Editing a nanobody against a Variovorax anti-sigma factor antagonist

The target is an anti-sigma factor antagonist from Variovorax, possibly a single domain of it: MEISSQTEGTHVLVINLREDNLDASNVAEFKETVLALIQPYAHVVLDLTGVKFIDSSGLGAMILCLRQLNARQGDIRLCNLSVTVLALFELMRMNRVFNIHSSREAAVASFG

The starting binder is this nanobody, numbered sequentially along the chain: QVQLAESGGGLVQAGGSLRLSCAASGRIGPNYAMGWFRQAPGKERDFVAGILWSDGSTYYADSVKGRFTITRDNYKNTLYLQMDSLKPEDTAVYYCKGVDVPAFSLEISEVWGQGTLVTVSS

Folding the sequences together gives this model.
């Protein structure tokens, strides 16, 4: 699993998955890597460019990240969802759970 | 535009089973997502179960996992909800929902059925 990250401005960590899917095949590595990366941050953007599919275990891992950040008054915000992932999120009303943006720039700016 | 028609609701005793159907008319593309919601009196519509049409991946609310099974029939464009071990708290109007996001416009298209009443008596 290939994950890249960089800091935007002084306070926002942007994480990119370099994977086509977030599912049971890779979710353990995602959790291990991402939970470690977010530790010193309160404000995280997860850029889902290129991610075509997320299964229930992948969704659970994203919710886990959200819970950990919320516990320290932070948030994880999403951008660049594919049409398939967006349809899934709208079906499940995950737009009520996550703050979703059409671009990386909008997601970063949402933190102020 | 897709139209959705639910059927299979009714009155059943606790511990019983029902199978709901949702027939979809119109074109269903590969990125379509379909599912079931339910609304008890005075409450919002709550997610019950969903399926991605492309590969059949399924998603369940915690309150129904292990008791309800969502399935599809691609030839009939029909979505099913098998509801087993029914409880009085499952009493609600059950709605079928479909969502499409066309790649060219990214405009979300959301469609609901008319609903079918499920009543579970103790």
């Amino acid at each position: 699993m290939e994950i890249s990250s960089q800091t935007e401005g002084t306070h926002v960590l942007v994480i990119n998955l370099r994977e086509d899917n977030l599912d049971a095949s890779n979710v353990a590595e995602f959790k291990e890597t991402v939970l470690a990366l977010i530790q010193p941050y309160a404000h995280v953007v997860l850029d889902l460019t290129g991610v075509k599919f997320i299964d229930s275990s992948g969704l659970g891992a994203m919710i886990l990240c959200l819970r950990q950040l919320n516990a320290r008054q932070g948030d994880i915000r999403l951008c660049n969802l594919s049409v398939t992932v967006l349809a899934l999120f709208e079906l499940m009303r995950m737009n009520r759970v996550f703050n979703i943006h059409s671009s990386r720039e909008a997601a970063v700016a949402s933190f102020g | 535009q897709v139209q959705l028609a639910e059927s299979g609701g009714g009155l059943v005793q606790a511990g019983g089973s029902l199978r709901l159907s949702c027939a979809a008319s119109g074109r269903i593309g590969p990125n379509y997502a379909m599912g079931w919601f339910r609304q008890a009196p005075g409450k919002e519509r709550d997610f019950v179960a969903g399926i991605l049409w492309s590969d059949g991946s399924t998603y369940y609310a915690d309150s129904v996992k292990g008791r309800f099974t969502i399935t599809r029939d691609n030839y009939k464009n029909t979505l099913y909800l098998q509801m087993d071990s029914l409880k009085p708290e499952d009493t609600a109007v059950y709605y079928c929902k479909g969502v499409d996001v066309p790649a060219f416009s990214l405009e979300i298209s959301e469609v609901w059925g008319q609903g079918t009443l499920v009543t579970v008596s103790s």

All structures and binding effects described here are computed predictions, not experimental findings.

The first mutant is D55W+P102D+E107D, and the predicted verdict is improved binding. Binder D55, in the CDR2 loop, only grazes target F53, whereas the tryptophan lies against both target K52 and F53. A broad ring suits a phenyl group and the hydrocarbon stem of a lysine. In CDR3, position 102 still just brushes target V83, and 107 has no lasting contact before or after. The tryptophan is a plausible explanation, but its effect is not isolated. This mutant becomes the template, the best design so far and the base for further edits.

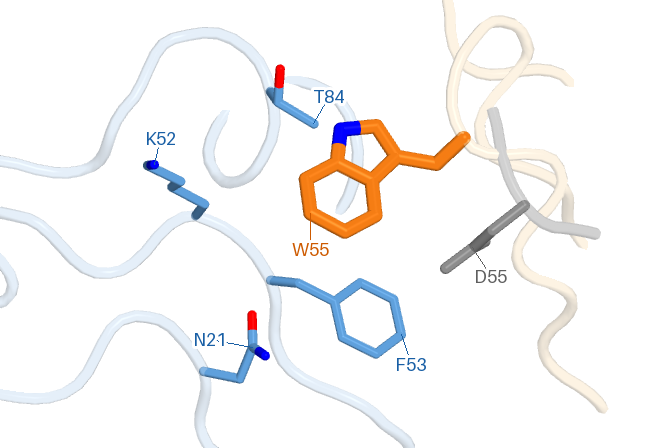
D55W near target N21, K52, F53 and T84, with the old side chain gray, the new one orange and target residues blue. Here and below, any dashes link polar atoms that lie close in one sampled model; the text follows the consensus of the predictions, so the two can differ.

Carrying S57N+K97V, the binder is predicted to bind far less well than the template. Binder S57 hardly reaches target F53, but K97, in CDR3, hydrogen-bonds to the backbone of target E90 and rests on L91. Valine has neither the reach nor a side-chain donor for that bond. The mutant cannot be placed reliably on the target, so any explanation is an inference from the old contacts. Both edits are dropped.

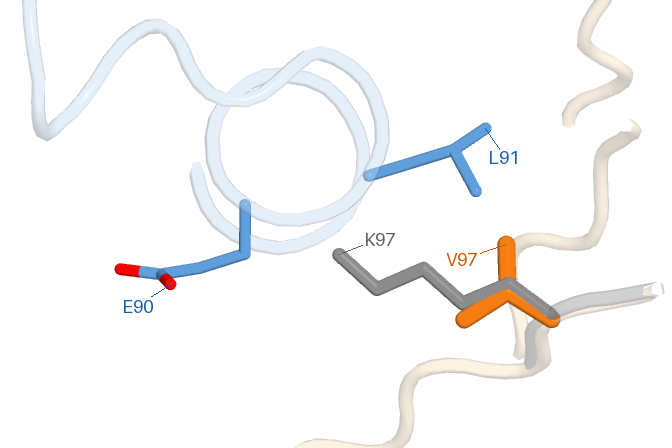
K97V overlaid on the template's pose, beside target E90 and L91.

With Y59R+I108R, predicted affinity falls steeply. Binder Y59, in CDR2, hydrogen-bonds to the backbone of target I54 and leans on D55, L88 and M92. Binder I108, in CDR3, meets target L86 and E90. Arginines would bring charge to partly nonpolar surfaces, which may be why no dependable complex emerges. The template stays.

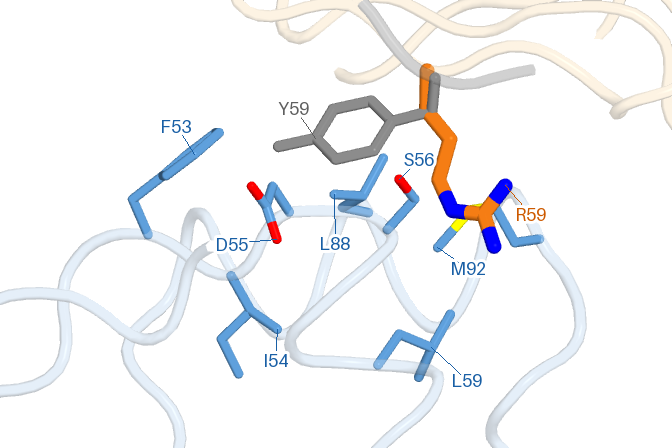
Y59R among target I54, D55, S56, L88 and M92.

Given A33R+I108F, binding is expected to be greatly diminished, and the template stands. Binder A33, in CDR1, fits its methyl group against target A87 and L91, where a long, charged arginine probably lacks room. Phenylalanine also adds bulk by target L86 and E90. The mutant's placement is uncertain, and either edit could be responsible.

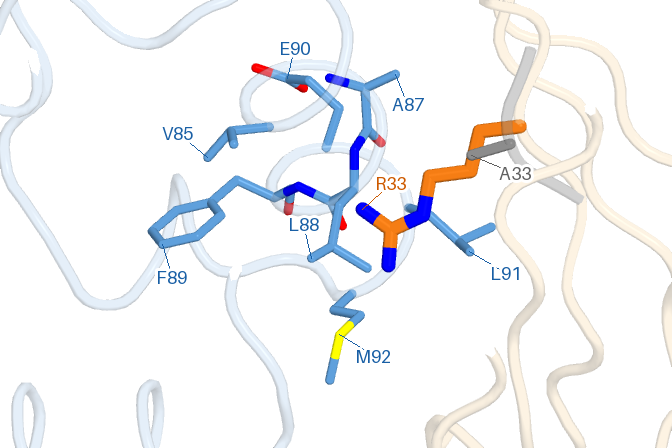
A33R on the template's pose, with target A87, L88 and L91.

For W55E+V99F+V101F, the computed verdict is much worse binding, with no trustworthy arrangement of the two chains. The binder's CDR3 valines lie along a target helix, V99 on target A87, E90 and L91, and V101 on target V83, L86 and A87. Phenylalanines remain hydrophobic but may be too large there, while glutamate removes the ring beside target F53. None is kept.

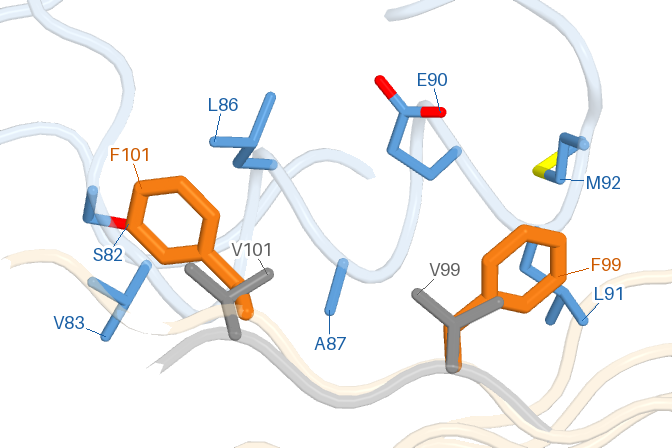
V99F+V101F on the template's pose, along target V83, L86, A87, E90 and L91.

Carrying G50S+Y59W+V99G, the binder is severely impaired in modelled binding, so the template is retained. Binder G50, in CDR2, skims target L91, and serine adds a side chain there. Tryptophan lacks the tyrosine hydroxyl suited to bonding with the backbone of target I54, and glycine at 99 strips away packing against the helix. Crowding and a cavity could both contribute, though the new contacts are unresolved.

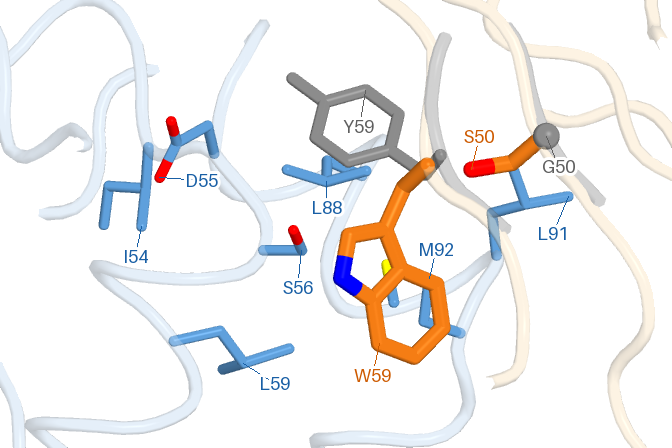
Y59W+G50S on the template's pose, near target I54, L88, L91 and M92.

With L52N+W55G, computed affinity drops sharply. In the template's CDR2, L52 covers target T84 and L88, and W55 covers target K52 and F53. A polar amide and a glycine offer much less nonpolar surface, a likely reason that the mutant finds no convincing fit. It is set aside.

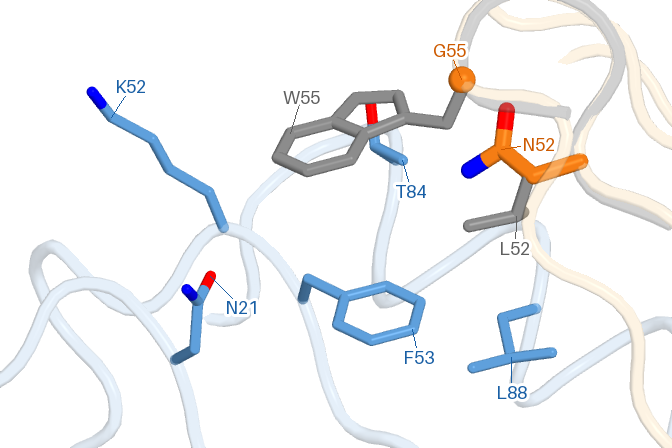
L52N+W55G on the template's pose, facing target K52, F53, T84 and L88.

Given G50R+L52F+V101R, the model expects far weaker binding and cannot settle on a complex. The arginines replace binder residues next to target L91 and the nonpolar V83, L86 and A87 patch, where burying a charge should be costly. Phenylalanine may also crowd the leucine's place on target L88. The template is unchanged.

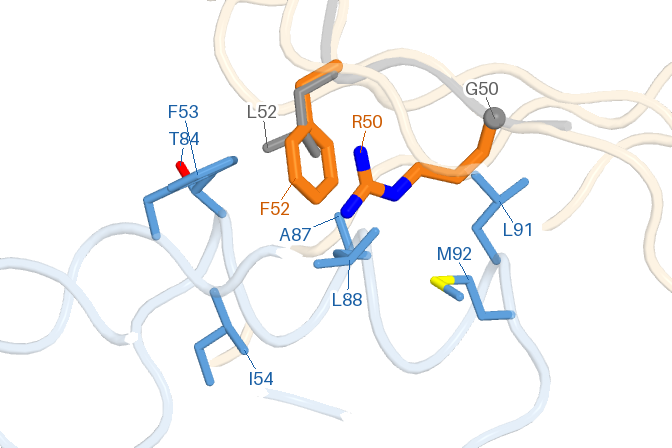
L52F+G50R on the template's pose, by target F53, T84, L88 and L91.

For F104S+S105T, the predicted verdict is greatly improved binding. Neither CDR3 position holds a stable contact with the target, before or after. Elsewhere, binder K97 gains a hydrogen bond to the backbone of target L91. Replacing a phenylalanine that does no packing on the target and adding a branched threonine may help the loop settle, but direct contacts do not explain the gain, and neither edit can be credited alone. Both join D55W+P102D+E107D in the new template.

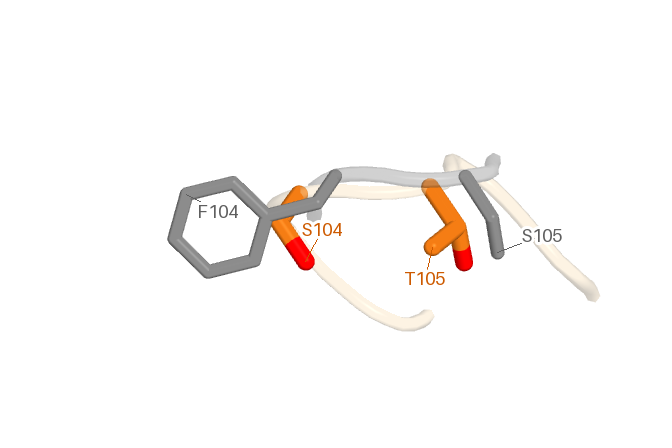
F104S+S105T in the binder, with no target residue near enough to draw.

Carrying S57T+K97V, the binder falls far behind this template in predicted binding and has no reliable placement. Binder S57 now rests on target F53, and K97 bonds to the backbones of both target E90 and L91. Valine would relieve a like-charge approach to target R93, but it forfeits those bonds, which may matter more. Neither edit is carried forward.

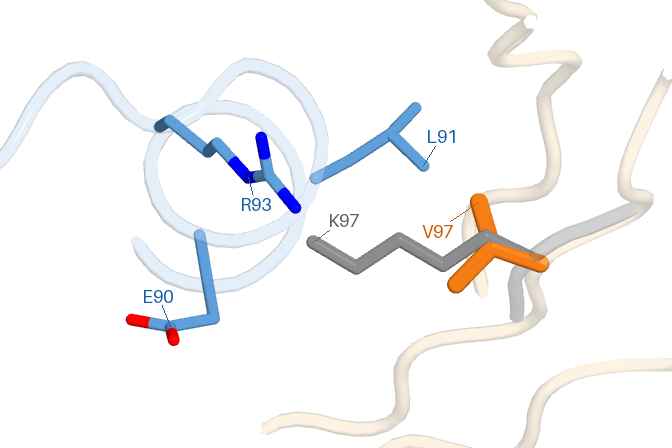
K97V on the template's pose, next to target E90, L91 and R93.

With S57V+Y59N+V99Q, modelled affinity plunges, and the template holds. Asparagine is probably too short to reach the backbone of target I54 while covering D55, S56, L88 and M92 as binder Y59 does. Glutamine puts a polar group by target A87 and L91, and valine adds a branch by target F53. The resulting geometry is too uncertain to interpret.

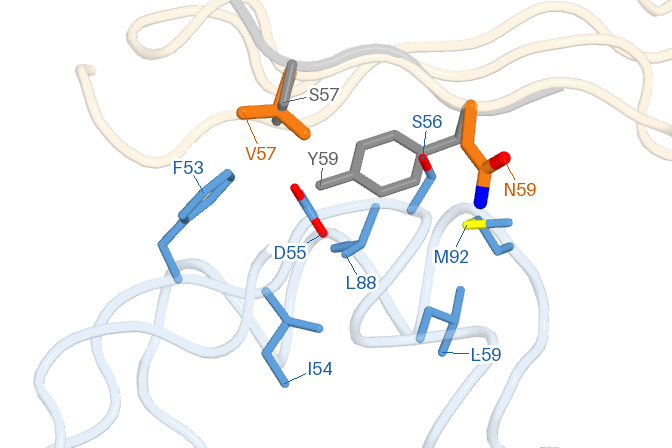
Y59N+S57V on the template's pose, with target F53, I54, L88 and M92.

Given N31T+K97V, expected binding is much diminished, with no well-defined complex, and the edits are discarded. Binder N31, in CDR1, touches target V83 and hydrogen-bonds to T84, so this pair threatens polar anchors at both ends of the target helix. K97V has now fared badly with three different partners, which points to the lysine's importance without proving it.

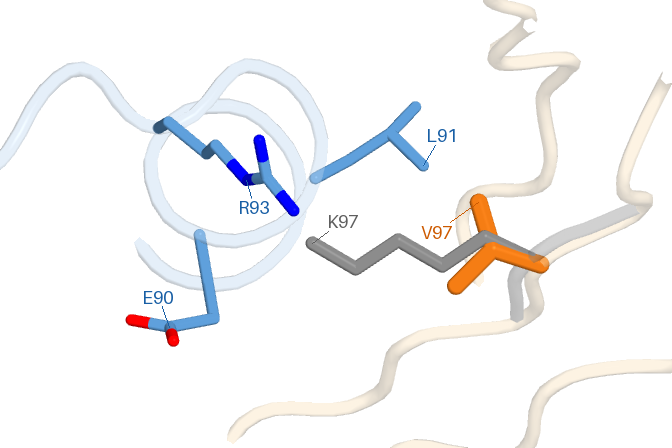
K97V superimposed on the template, alongside target E90, L91 and R93.

For L52F+W55S+D102N, the modelled verdict is far worse binding. Binder L52 sits among target F53, T84 and L88, while binder W55 meets target K52 and F53. A new ring at 52 evidently does not rescue a mutant lacking the ring at 55, although D102N, at the fringe of target V83, may also matter. No credible fit is found, and the template remains.

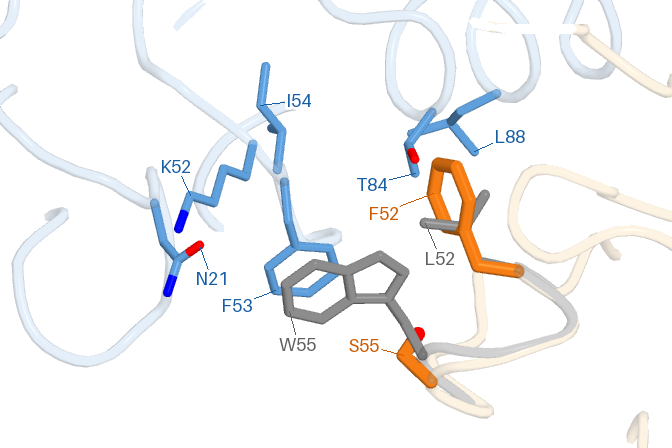
L52F+W55S on the template's pose, around target K52, F53, T84 and L88.

Carrying A33S+Y59I+I108L, the binder is predicted to be strongly impaired relative to the template. Serine brings a hydroxyl to nonpolar target A87 and L91, isoleucine cannot reproduce the tyrosine's bond to target I54, and leucine shifts the branching beside target E90. The tyrosine's loss looks the most disruptive, but the new contacts are unknown. These edits are dropped.

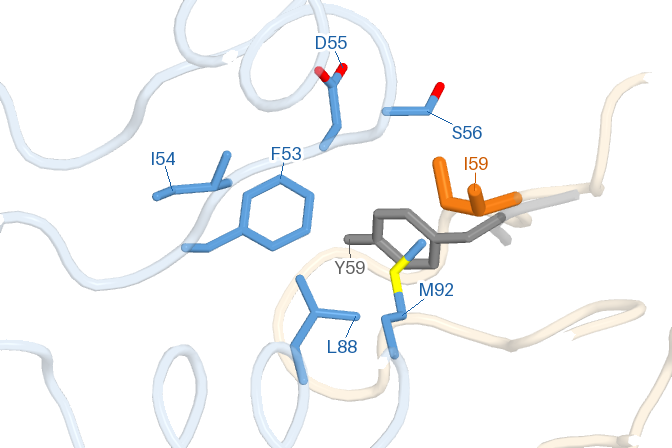
Y59I on the template's pose, near target I54, D55, S56, L88 and M92.

With W55Y+K97N+A103V, predicted affinity falls a long way, leaving the template in place. Tyrosine keeps a ring for target F53, and binder A103, in CDR3, only brushes target V83. Asparagine can donate hydrogen bonds but is shorter than lysine, so it may miss the backbones of target E90 and L91. That reading is tentative, since the mutant's position is unresolved.

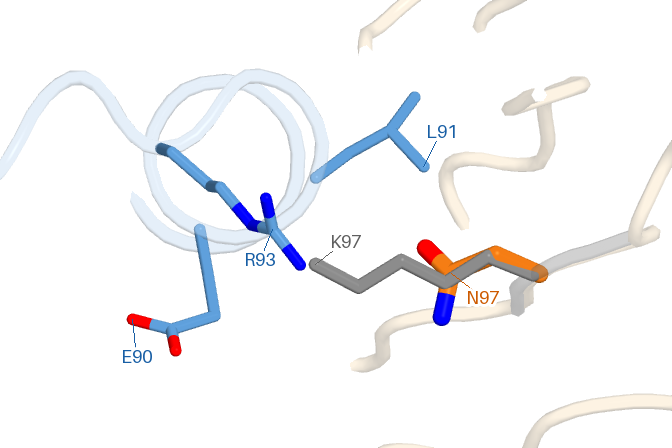
K97N on the template's pose, facing target E90, L91 and R93.

Given I51V+A103I, the model expects much poorer binding and yields no dependable complex. Binder I51, in CDR2, makes only glancing contact with target L91, as A103 does with target V83, so the contacts do not explain the loss. A change in loop shape is one possibility. The template is kept.

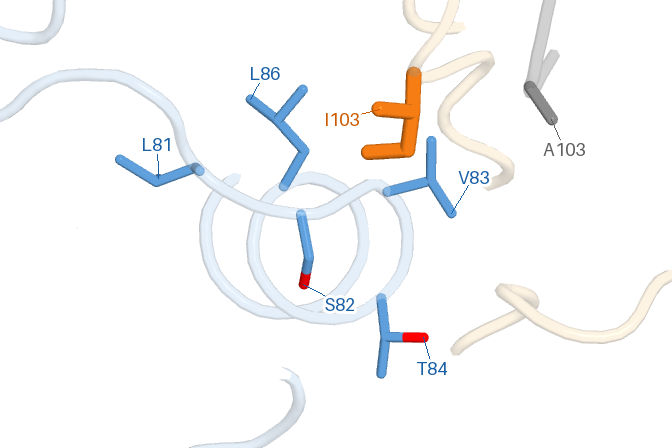
A103I on the template's pose, near target S82, V83, T84 and L86.

For M34I+V99H+A103W, the computed verdict is greatly worsened binding, and the mutant is set aside. Histidine is larger and more polar than the valine lying on target A87, E90 and L91. Binder M34, in CDR1, scarcely meets target L91 and may mainly support the fold, while tryptophan adds considerable bulk near target V83. The bound arrangement is unclear, and any of the three could contribute.

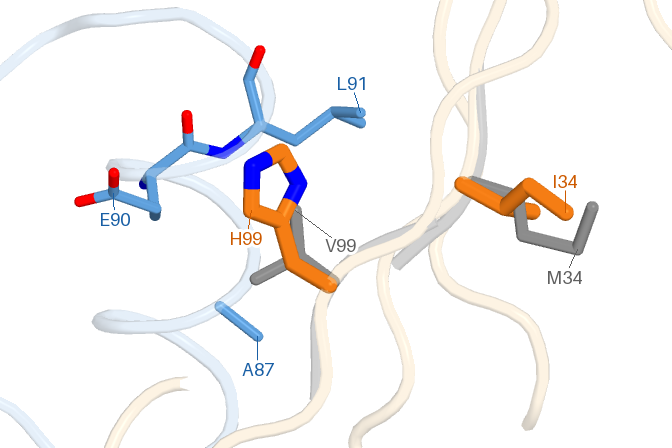
V99H+M34I on the template's pose, beside target A87, E90 and L91.

Carrying A33V+I108T+E110P, the binder is far below the template in predicted binding. Here the new contacts can be read, and they look favorable. Binder V33 keeps target A87 and L91 and adds L88, T108 still meets target E90, and P110 removes a negative charge near that same glutamate. Binder W112 also gains contact with target R93. These contacts do not account for the loss, though proline may strain CDR3 or valine may overfill its site. The template stays.

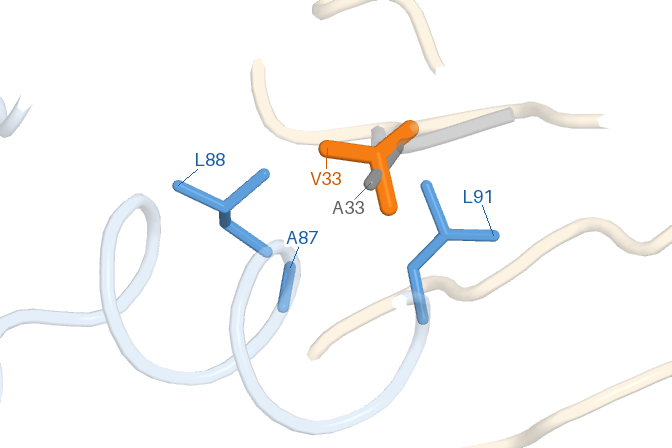
A33V against target A87, L88 and L91.

With L52F+S57K+I108D, computed affinity drops heavily, and no reliable fit appears. Aspartate would set a negative charge against target E90, where binder I108 offers a neutral surface. Phenylalanine and lysine both enlarge binder side chains that rest on target F53. Repulsion and crowding are reasonable suspects, and none of the edits is kept.

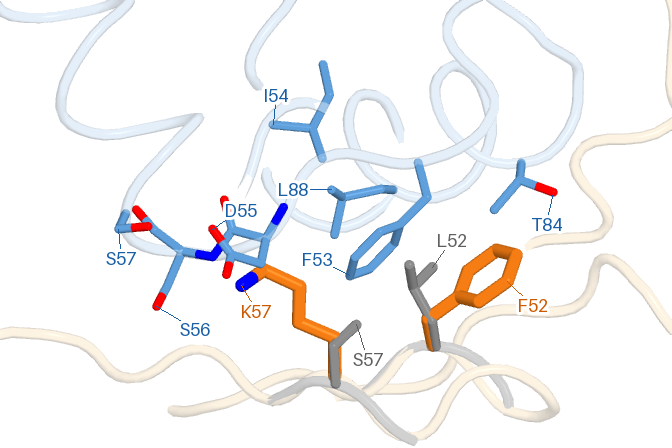
L52F+S57K on the template's pose, around target F53, T84 and L88.

The best design overall carries D55W+P102D+F104S+S105T+E107D and is predicted to bind far better than the starting nanobody, with a confidently modelled interface. Its sequence is: QVQLAESGGGLVQAGGSLRLSCAASGRIGPNYAMGWFRQAPGKERDFVAGILWSWGSTYYADSVKGRFTITRDNYKNTLYLQMDSLKPEDTAVYYCKGVDVDASTLDISEVWGQGTLVTVSS

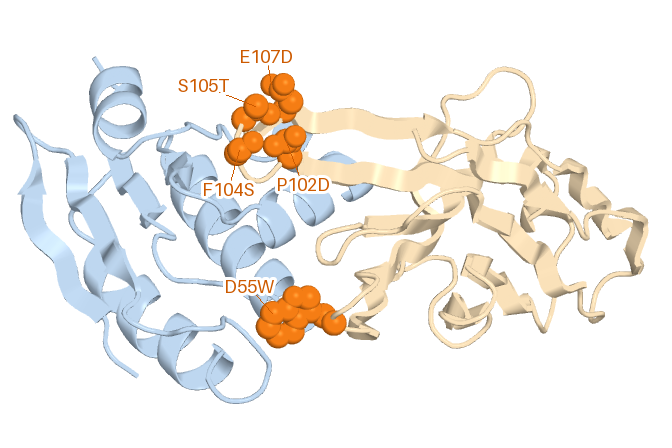
The whole final complex, with the target pale blue, the binder pale orange and side chains that differ from the start as orange spheres.

The predictions favor a binder that lines the target helix from V83 to M92 with compact nonpolar side chains: binder A33, L52, V99 and V101, with I108 beside target E90. Around these sit hydrogen-bonding groups of suitable reach, with binder N31 bonding to target T84, Y59 to the backbone of target I54, and K97 to the backbones of target E90 and L91. The ring of binder Y59 also covers target L88 and M92, and a broad ring at binder position 55 suits target K52 and F53. In the framework, binder F37 and F47 cover target L91 and M92 respectively, E44 forms a salt bridge with target R96, and R45 makes a backbone hydrogen bond with target R93, though no mutant tests these.

Because every mutant combines edits, preferences at single positions remain inferences. The predictions favor keeping this core, together with the small polar pair S104 and T105 in the part of CDR3 that lies off the target. They disfavor mutants that add charge or bulk against the helix, make its nonpolar partners polar, enlarge binder A103, or give up binder W55, Y59 or K97.